A helical minibinder against a Brevundimonas recombinase family protein

Target sequence: MSDKKPKRACIYAYTAQTCSPEVDKQVLACRAVALANDFAIEKTEIDGGRSGPNMIGRDGLARVLQAAEAGEFDTLIIKSLDRLGRDANVSASILVRLQMYRIQLVTADAGVISLEDAAVRMVEGAGALQRQARQ

Starting binder sequence: MSTIDELFELFDKKIEEKDYSFALFLFKILFHLVHSLAPDDEEQFEIDLENKKELEYKAENGINYADLLIKYKNKLKEYYEEIIN

Computed backbone of the complex, before any changes:
Amino acid sequence: MSDKKPKRACIYAYTAQTCSPEVDKQVLACRAVALANDFAIEKTEIDGGRSGPNMIGRDGLARVLQAAEAGEFDTLIIKSLDRLGRDANVSASILVRLQMYRIQLVTADAGVISLEDAAVRMVEGAGALQRQARQ
Amino acid sequence: MSTIDELFELFDKKIEEKDYSFALFLFKILFHLVHSLAPDDEEQFEIDLENKKELEYKAENGINYADLLIKYKNKLKEYYEEIIN
Repeated sequence: MSDKKPKRACIYAYTAQTCSPEVDKQVLACRAVALANDFAIEKTEIDGGRSGPNMIGRDGLARVLQAAEAGEFDTLIIKSLDRLGRDANVSASILVRLQMYRIQLVTADAGVISLEDAAVRMVEGAGALQRQARQ
Repeated sequence: MSTIDELFELFDKKIEEKDYSFALFLFKILFHLVHSLAPDDEEQFEIDLENKKELEYKAENGINYADLLIKYKNKLKEYYEEIIN
């Protein structure tokens, strides 16, 4: 039997809220995308949503980027672009690394997005917030 | 060293490697990051935007853009250095 190789996906979910089911909802939405596209889910990483008042940093995202560098997956699924962060410089750095590792970006809310378009949207969003703060 | 400084350095590395498509990707990111630092400077934004559009047109049509890409990146970097000093 000759099978087409499925894309190998990593799911990343994040919330700043403590004790929140939000990350579970994100994971479910991302899993639905993977099933609809016949992606093989290789890894799921989560930051935030834990009990307690102290949020640990983005260790899950660091593991995502390490796995991408190692070639463990080729597709990253997130719920929406803002799950990568709100800082334009940090977000741009992440997107440049994804491009370097040849990772496809898929959002559960909008589907496949080019890494350039993602970066533009994230930088434009940050600029809009800065203009609102000045008004 | 800022993220923008690191991306300019990576741009030069990709030019040395003759990876012009990655260098073009970096230029587009740098264009947006640099101009986010001075959002009220519409005149310079329009100049750099037209340069970006010219590069995009050439890339989409299989026209060589390597020399222009380097030229326009240098102009963008000069502007960046002006606004941070």

The target is a recombinase family protein from Brevundimonas, possibly a single domain of it. The site is helical. One stretch, from Ala88 to Met100, offers mostly nonpolar side chains flanked by Asn89 and Gln99. Another, from Leu115 to Arg134, mixes alanine and valine with charged residues. The 85-residue binder initially meets this surface with its first two helices, and every residue numbered 88 or above in this account belongs to the target. All structures here are models, so every effect on binding is a prediction and none has been measured.

1. The first candidate is L10E + K18G. Binder Leu10 grazes target Val96 and Met100, while Lys18 lies in a loop with no stable contact. The pair is predicted to be deleterious. Glu10 keeps only a faint contact with Met100, and elsewhere Phe25 leaves target Glu116 as Lys52 forms a salt bridge to it. A carboxylate probably suits this nonpolar patch poorly, though the flexibility of glycine could also cost something.

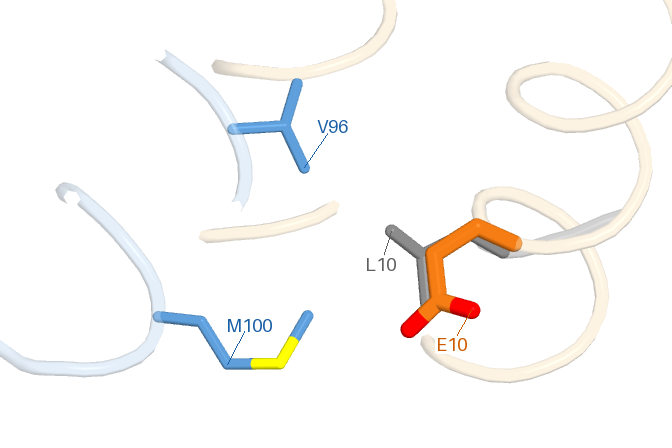
L10E beside target Val96 and Met100, with the old side chain in gray, the new one in orange and target residues in blue. Dashes in these pictures mark polar contacts in a single prediction; the text follows the consensus of the predictions, so the two can differ.

2. In K28E + L33Y + E56Q, Lys28 starts out salt-bridged to target Glu116, Leu33 rests on Ala88 and Ala92, and Glu56 has no lasting contact. The candidate is predicted to bind much worse, and no reliable pose emerges. Reversing the charge beside Glu116 could turn attraction into repulsion, and tyrosine may be too large for the space by the alanines.

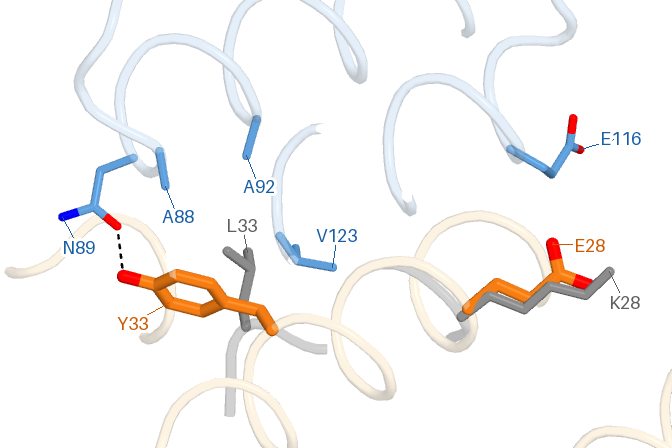
L33Y and K28E with target Ala88, Ala92 and Glu116.

3. F22Y + F25W alters two aromatic residues of helix 2. Phe22 lies against target Gln99 and Met100, and Phe25 against Val96, Gln99, Leu115 and Glu116. The predicted effect is strongly deleterious. Tyr22 loses Met100, and Trp25 loses Leu115 while hydrogen bonding to the Glu116 backbone. Thr3, Leu26 and Lys28 also lose packing. The larger, more polar rings seem to unseat the helix, and new hydrogen bonds to target Gln130 and Arg131 do not compensate.

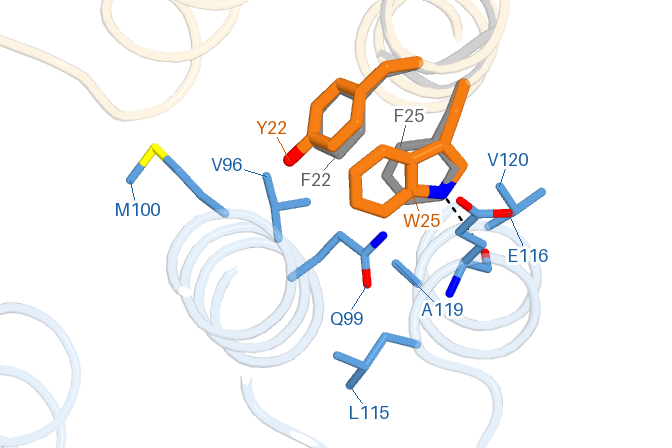
F25W and F22Y near target Val96, Gln99, Met100, Leu115 and Glu116, with the old binder laid onto the new pose.

4. F25Y + H32F + S36Y changes Phe25 together with His32, which packs against target Val120 and Val123, and Ser36, which brushes Val123 and Gln130. Predicted binding is far worse, with no dependable placement of the binder. Added bulk along one helical face may prevent a close approach, but the three effects cannot be separated.

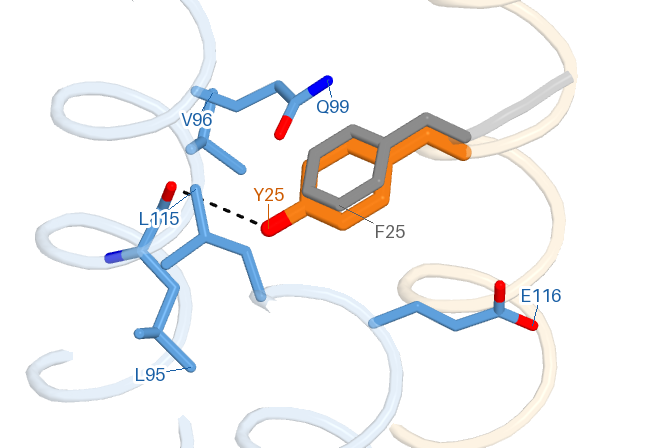
F25Y with target Leu95, Val96, Gln99, Leu115 and Glu116.

5. T3V + F45Y replaces Thr3, which packs against target Asn89, and Phe45, a helix 3 residue with no stable target contact. The pair is predicted to be beneficial and becomes the working design. Val3 still meets Asn89, and Tyr45 makes no steady contact at this stage. Lys52 gains a salt bridge to Glu116 as Phe25 leaves it. The same exchange occurred in candidate 1, so the contacts do not readily explain the gain.

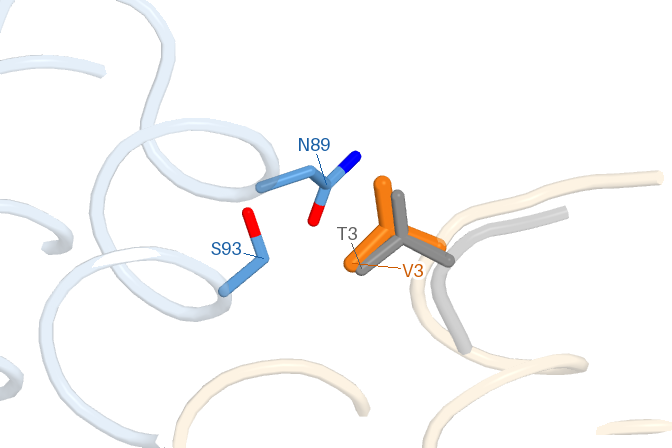
T3V beside target Asn89 and Ser93.

6. Next comes V3H + L26I + H32K. In the working design, Val3 touches target Asn89, Leu26 touches Val96, and His32 packs against Val120 while hydrogen bonding to Glu116. The candidate is predicted to bind much worse and has no trustworthy pose. Although lysine might complement the nearby glutamates, a ring at position 3 or altered branching at 26 could spoil the fit.

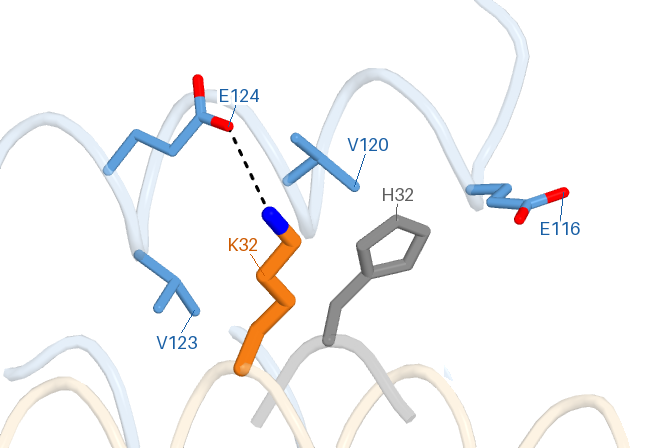
H32K among target Glu116, Val120, Val123 and Glu124.

7. I4H + F22H + H32K repeats the lysine with different partners. Ile4 only skims target Asn89, whereas Phe22 now covers Val96, Gln99 and Met100. The combination is predicted to be strongly deleterious, and the binder's position is uncertain. Histidine at 22 offers less nonpolar surface, a plausible cost, although the lysine shared with candidate 6 is also suspect.

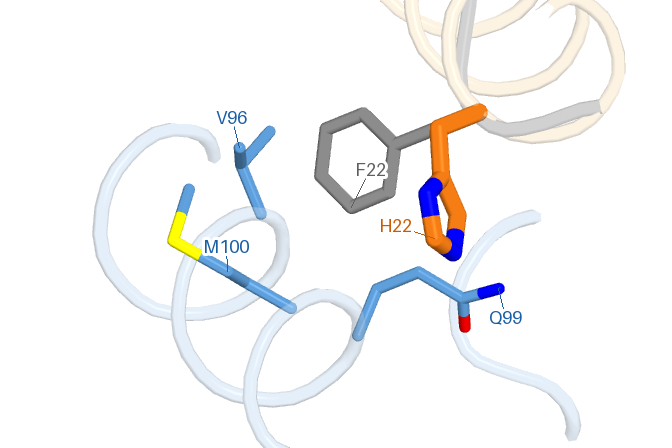
F22H near target Val96, Gln99 and Met100, with the variant laid onto the earlier design's pose.

8. L7V + F22W + H32Y shortens Leu7, which rests on target Val96, and enlarges both Phe22 by Met100 and His32 by Val120. The prediction is for much worse binding, without a credible pose. Valine may fall short of its partner while the bigger rings crowd theirs.

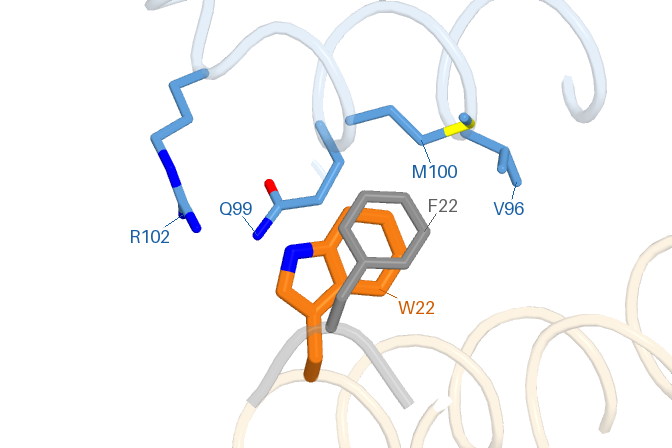
F22W with target Val96, Gln99, Met100 and Arg102.

9. I4H + L10V + F25Y changes two marginal contacts, Ile4 by target Asn89 and Leu10 by Val96 and Met100, along with Phe25, which packs against Val96, Gln99 and Leu115. The set is predicted to be strongly deleterious. The binder shifts: His4 makes no stable contact, Val10 meets Met100, and Tyr25 hydrogen bonds to Gln99, trading Leu115 for Glu116, Ala119 and Val120. Ile29 gains packing, but Val3, Lys28 and His32 lose some. As with tryptophan, a larger ring at 25 may be unable to sit against Leu115.

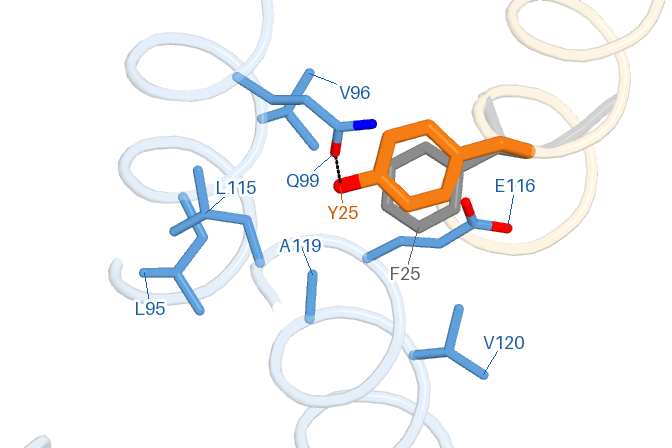
F25Y near target Val96, Gln99, Leu115, Ala119 and Val120, with the old binder laid onto the new pose.

10. I29N + H32F + L33F acts on the middle of helix 2. Ile29 lightly touches target Ala92, Leu115, Glu116 and Ala119, His32 meets Glu116 and Val120, and Leu33 covers Ala88 and Ala92. This candidate is predicted to bind far worse, with no well-defined pose. Likely liabilities include an amide in largely nonpolar surroundings, the loss of histidine's hydrogen bond and crowding at 33.

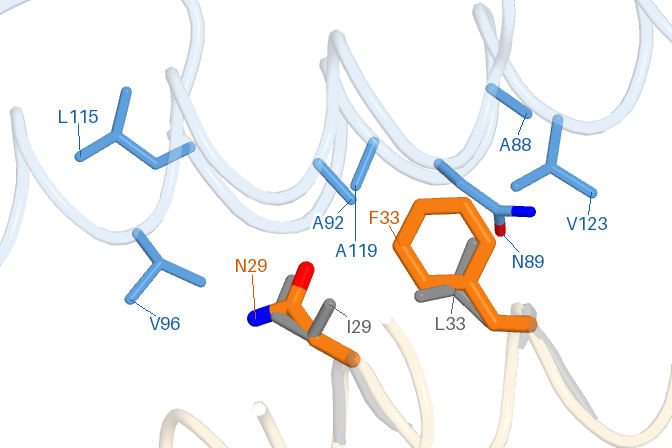
L33F and I29N near target Ala88, Ala92, Leu115 and Ala119, with the variant laid onto the earlier design's pose.

11. In I4P + L7I + L49F, the outgoing Ile4 grazes target Asn89, Leu7 packs against Val96, and Leu49 has no stable target contact. The candidate is predicted to bind better, and all three changes enter the working design. Each new residue keeps its predecessor's contact pattern. Elsewhere, Ile29 reaches Val96 as Phe22 leaves it, and His32 gains packing and a hydrogen bond with Glu124. Proline is often tolerated in a helix's first turn, and the benefit may come indirectly from a small adjustment of the bundle.

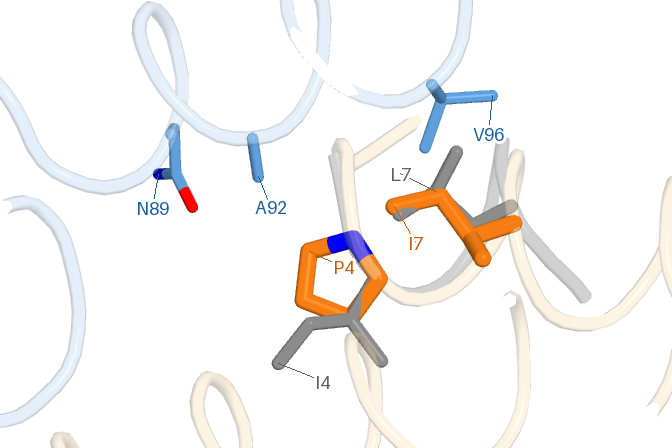
L7I and I4P with target Asn89, Ala92 and Val96.

12. F22V + K52H replaces the ring lying on target Gln99 and Met100 and the lysine paired with Glu116. The predicted effect is deleterious. Val22 scarcely reaches its partners, and His52 has no stable contact. The binder shifts, bringing Lys14 onto Met100 and costing His32 its hydrogen bonds to both glutamates. Valine is probably too small to do the work of the ring, though the lost salt bridge may contribute.

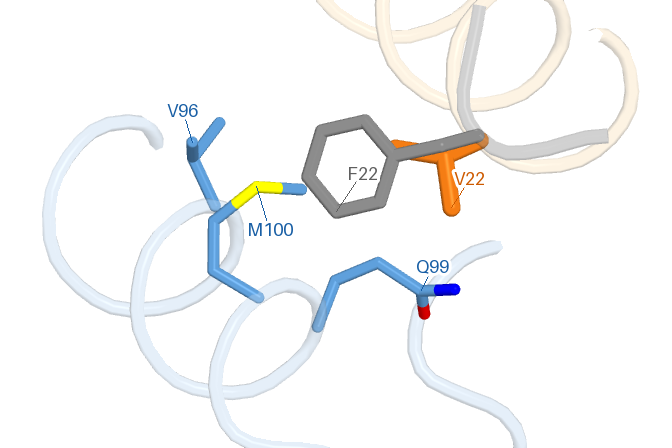
F22V beside target Val96, Gln99 and Met100.

13. I7K + F22Y + L33Y changes Ile7 on target Val96, Phe22 on Gln99 and Met100, and Leu33, now touching Ala88, Ala92 and Val123. Much worse binding is predicted, and the model finds no convincing pose. Both tyrosines have appeared in earlier unfavorable combinations, and lysine brings a charge to a hydrophobic contact.

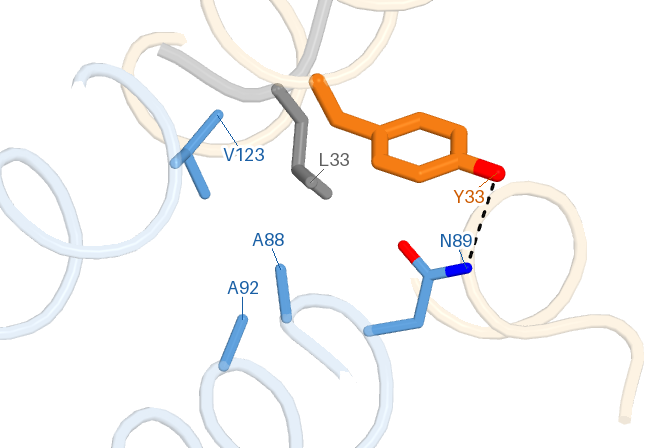
L33Y with target Ala88, Asn89, Ala92 and Val123.

14. V3K + L10Y is confined to helix 1, where Val3 meets target Asn89 and Leu10 skims Val96 and Met100. The pair is predicted to be strongly deleterious, leaving the pose unresolved. Both replacements are larger and more polar, which suggests that at least one of these positions has little room to spare.

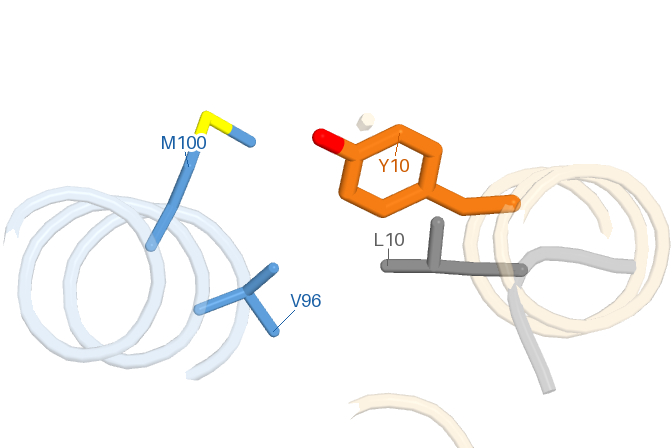
L10Y beside target Val96 and Met100.

15. L33N + E56L replaces the leucine set among target Ala88, Ala92 and Val123, and a glutamate lying near the like charge of Glu116. The candidate is predicted to bind much worse. Asn33 hydrogen bonds to Asn89 and the Ala88 backbone, while Leu56 has no stable contact. Removing the repulsion should help, so lost hydrophobic packing at 33 is the likelier cause. An amide must shed water to form such bonds, which limits their net value.

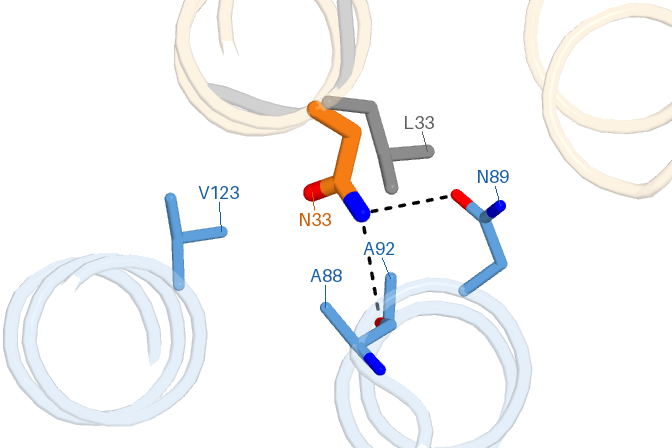
L33N with target Ala88, Asn89, Ala92 and Val123.

16. S36Y + D40S changes Ser36, which brushes target Val123 and Glu124, and loop residue Asp40, which forms a salt bridge with Arg134. The pair is predicted to be deleterious. Tyr36 packs against both of serine's neighbors and hydrogen bonds to Glu124, but Ser40 loses the bridge. Ile29 also leaves Val96, Leu33 leaves Ala92, and His32 loses its bond to Glu124. The tyrosine may gain its contacts at the expense of more central ones.

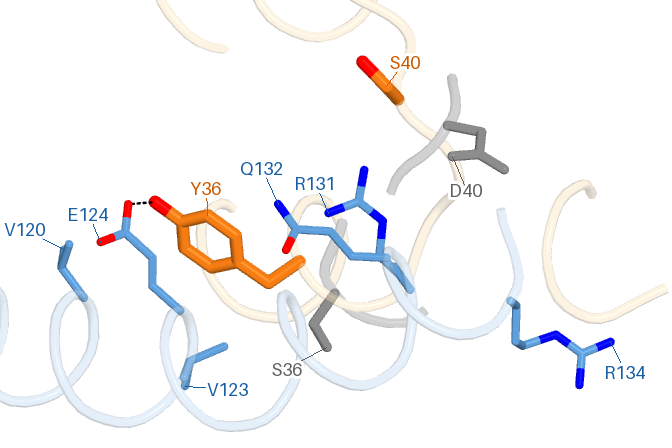
S36Y and D40S with target Val123, Glu124, Arg131 and Arg134.

17. H32R + K52L involves two residues that contact target Glu116. His32 hydrogen bonds to it and to Glu124 while packing against Val120, Val123 and Glu124, and Lys52 forms a salt bridge with it. The candidate is predicted to bind better and becomes the working design. Arg32 lies along Ala119, Val120 and Val123 and forms a salt bridge with Glu124. Leu52 has no stable contact, while Ile29 gains Ala92 and Leu33 gains Asn89. Arginine plausibly fits because its aliphatic stem covers the nonpolar residues and its charged tip reaches the carboxylate, although it is not tested alone.

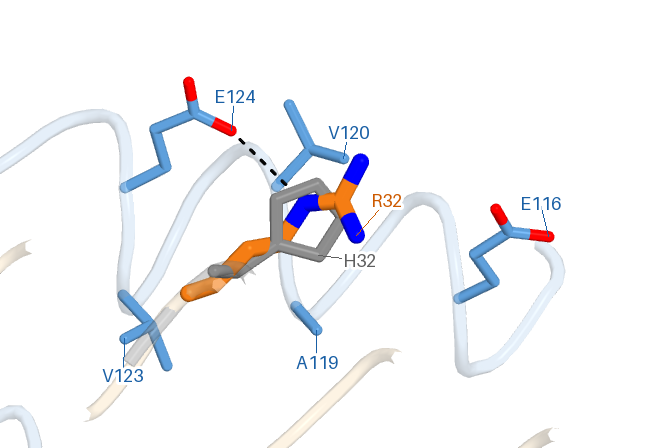
H32R among target Glu116, Ala119, Val120, Val123 and Glu124.

18. E50K + K58L + D67G changes residues in helices 3 and 4 that have no stable contact with the target. The set is predicted to be neutral, and the working design is retained. The replacements make no steady contacts either, consistent with positions outside the interface.

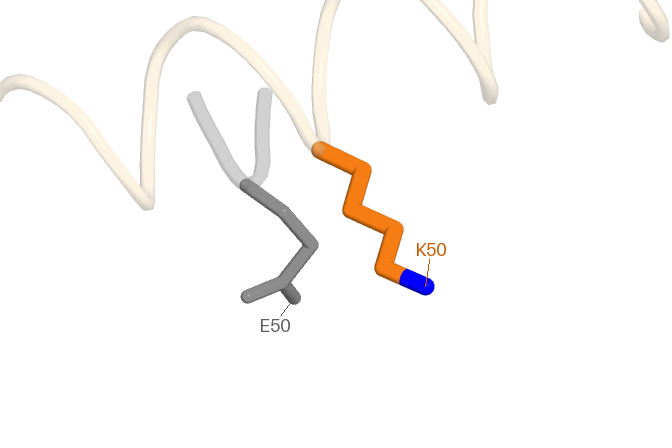
E50K, with no target residue close enough to be drawn.

The best design overall is candidate 17, which carries T3V + I4P + L7I + H32R + F45Y + L49F + K52L. It is predicted to bind far better than the starting design, and its interface is modeled with confidence.

Final binder sequence: MSVPDEIFELFDKKIEEKDYSFALFLFKILFRLVHSLAPDDEEQYEIDFENLKELEYKAENGINYADLLIKYKNKLKEYYEEIIN

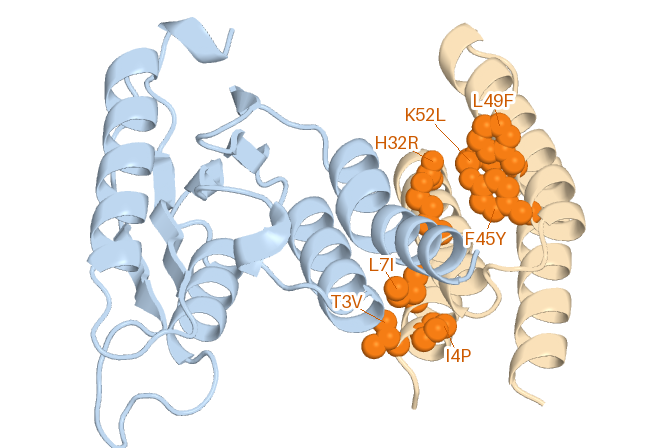
The whole final complex, with the target in pale blue, the binder in pale orange and side chains that differ from the start as orange spheres.

The predictions favor a closely fitted nonpolar face, carried mainly by binder helix 2. Phe22 covers target Gln99 and Met100, while Phe25 meets Leu95, Val96, Gln99 and Leu115. Aliphatic Leu26, Ile29 and Leu33 continue the packing across Val96 and Ala92 to Ala88 and Val123. Helix 1 supports them with modest hydrophobic side chains: Val3 on Asn89, Ile7 on Val96 and Leu10 on Met100.

Around this face, the models favor complementary charge, with binder Lys28 against target Glu116, Arg32 against Glu124 and Asp40 against Arg134. In the final model, Tyr45 also hydrogen bonds to Glu124, and the Pro39 backbone to Arg131. The salt bridge from position 52 appears dispensable alongside Arg32, and Glu56 remains near the like charge of Glu116.

The predictions disfavor replacing either phenylalanine, putting aromatic rings at 32 or 33, reversing the charge at 28, and introducing polar or charged groups into the nonpolar face, even where new hydrogen bonds result. Because every candidate combines changes, these preferences are inferences from recurring patterns, and no single change is shown to be responsible.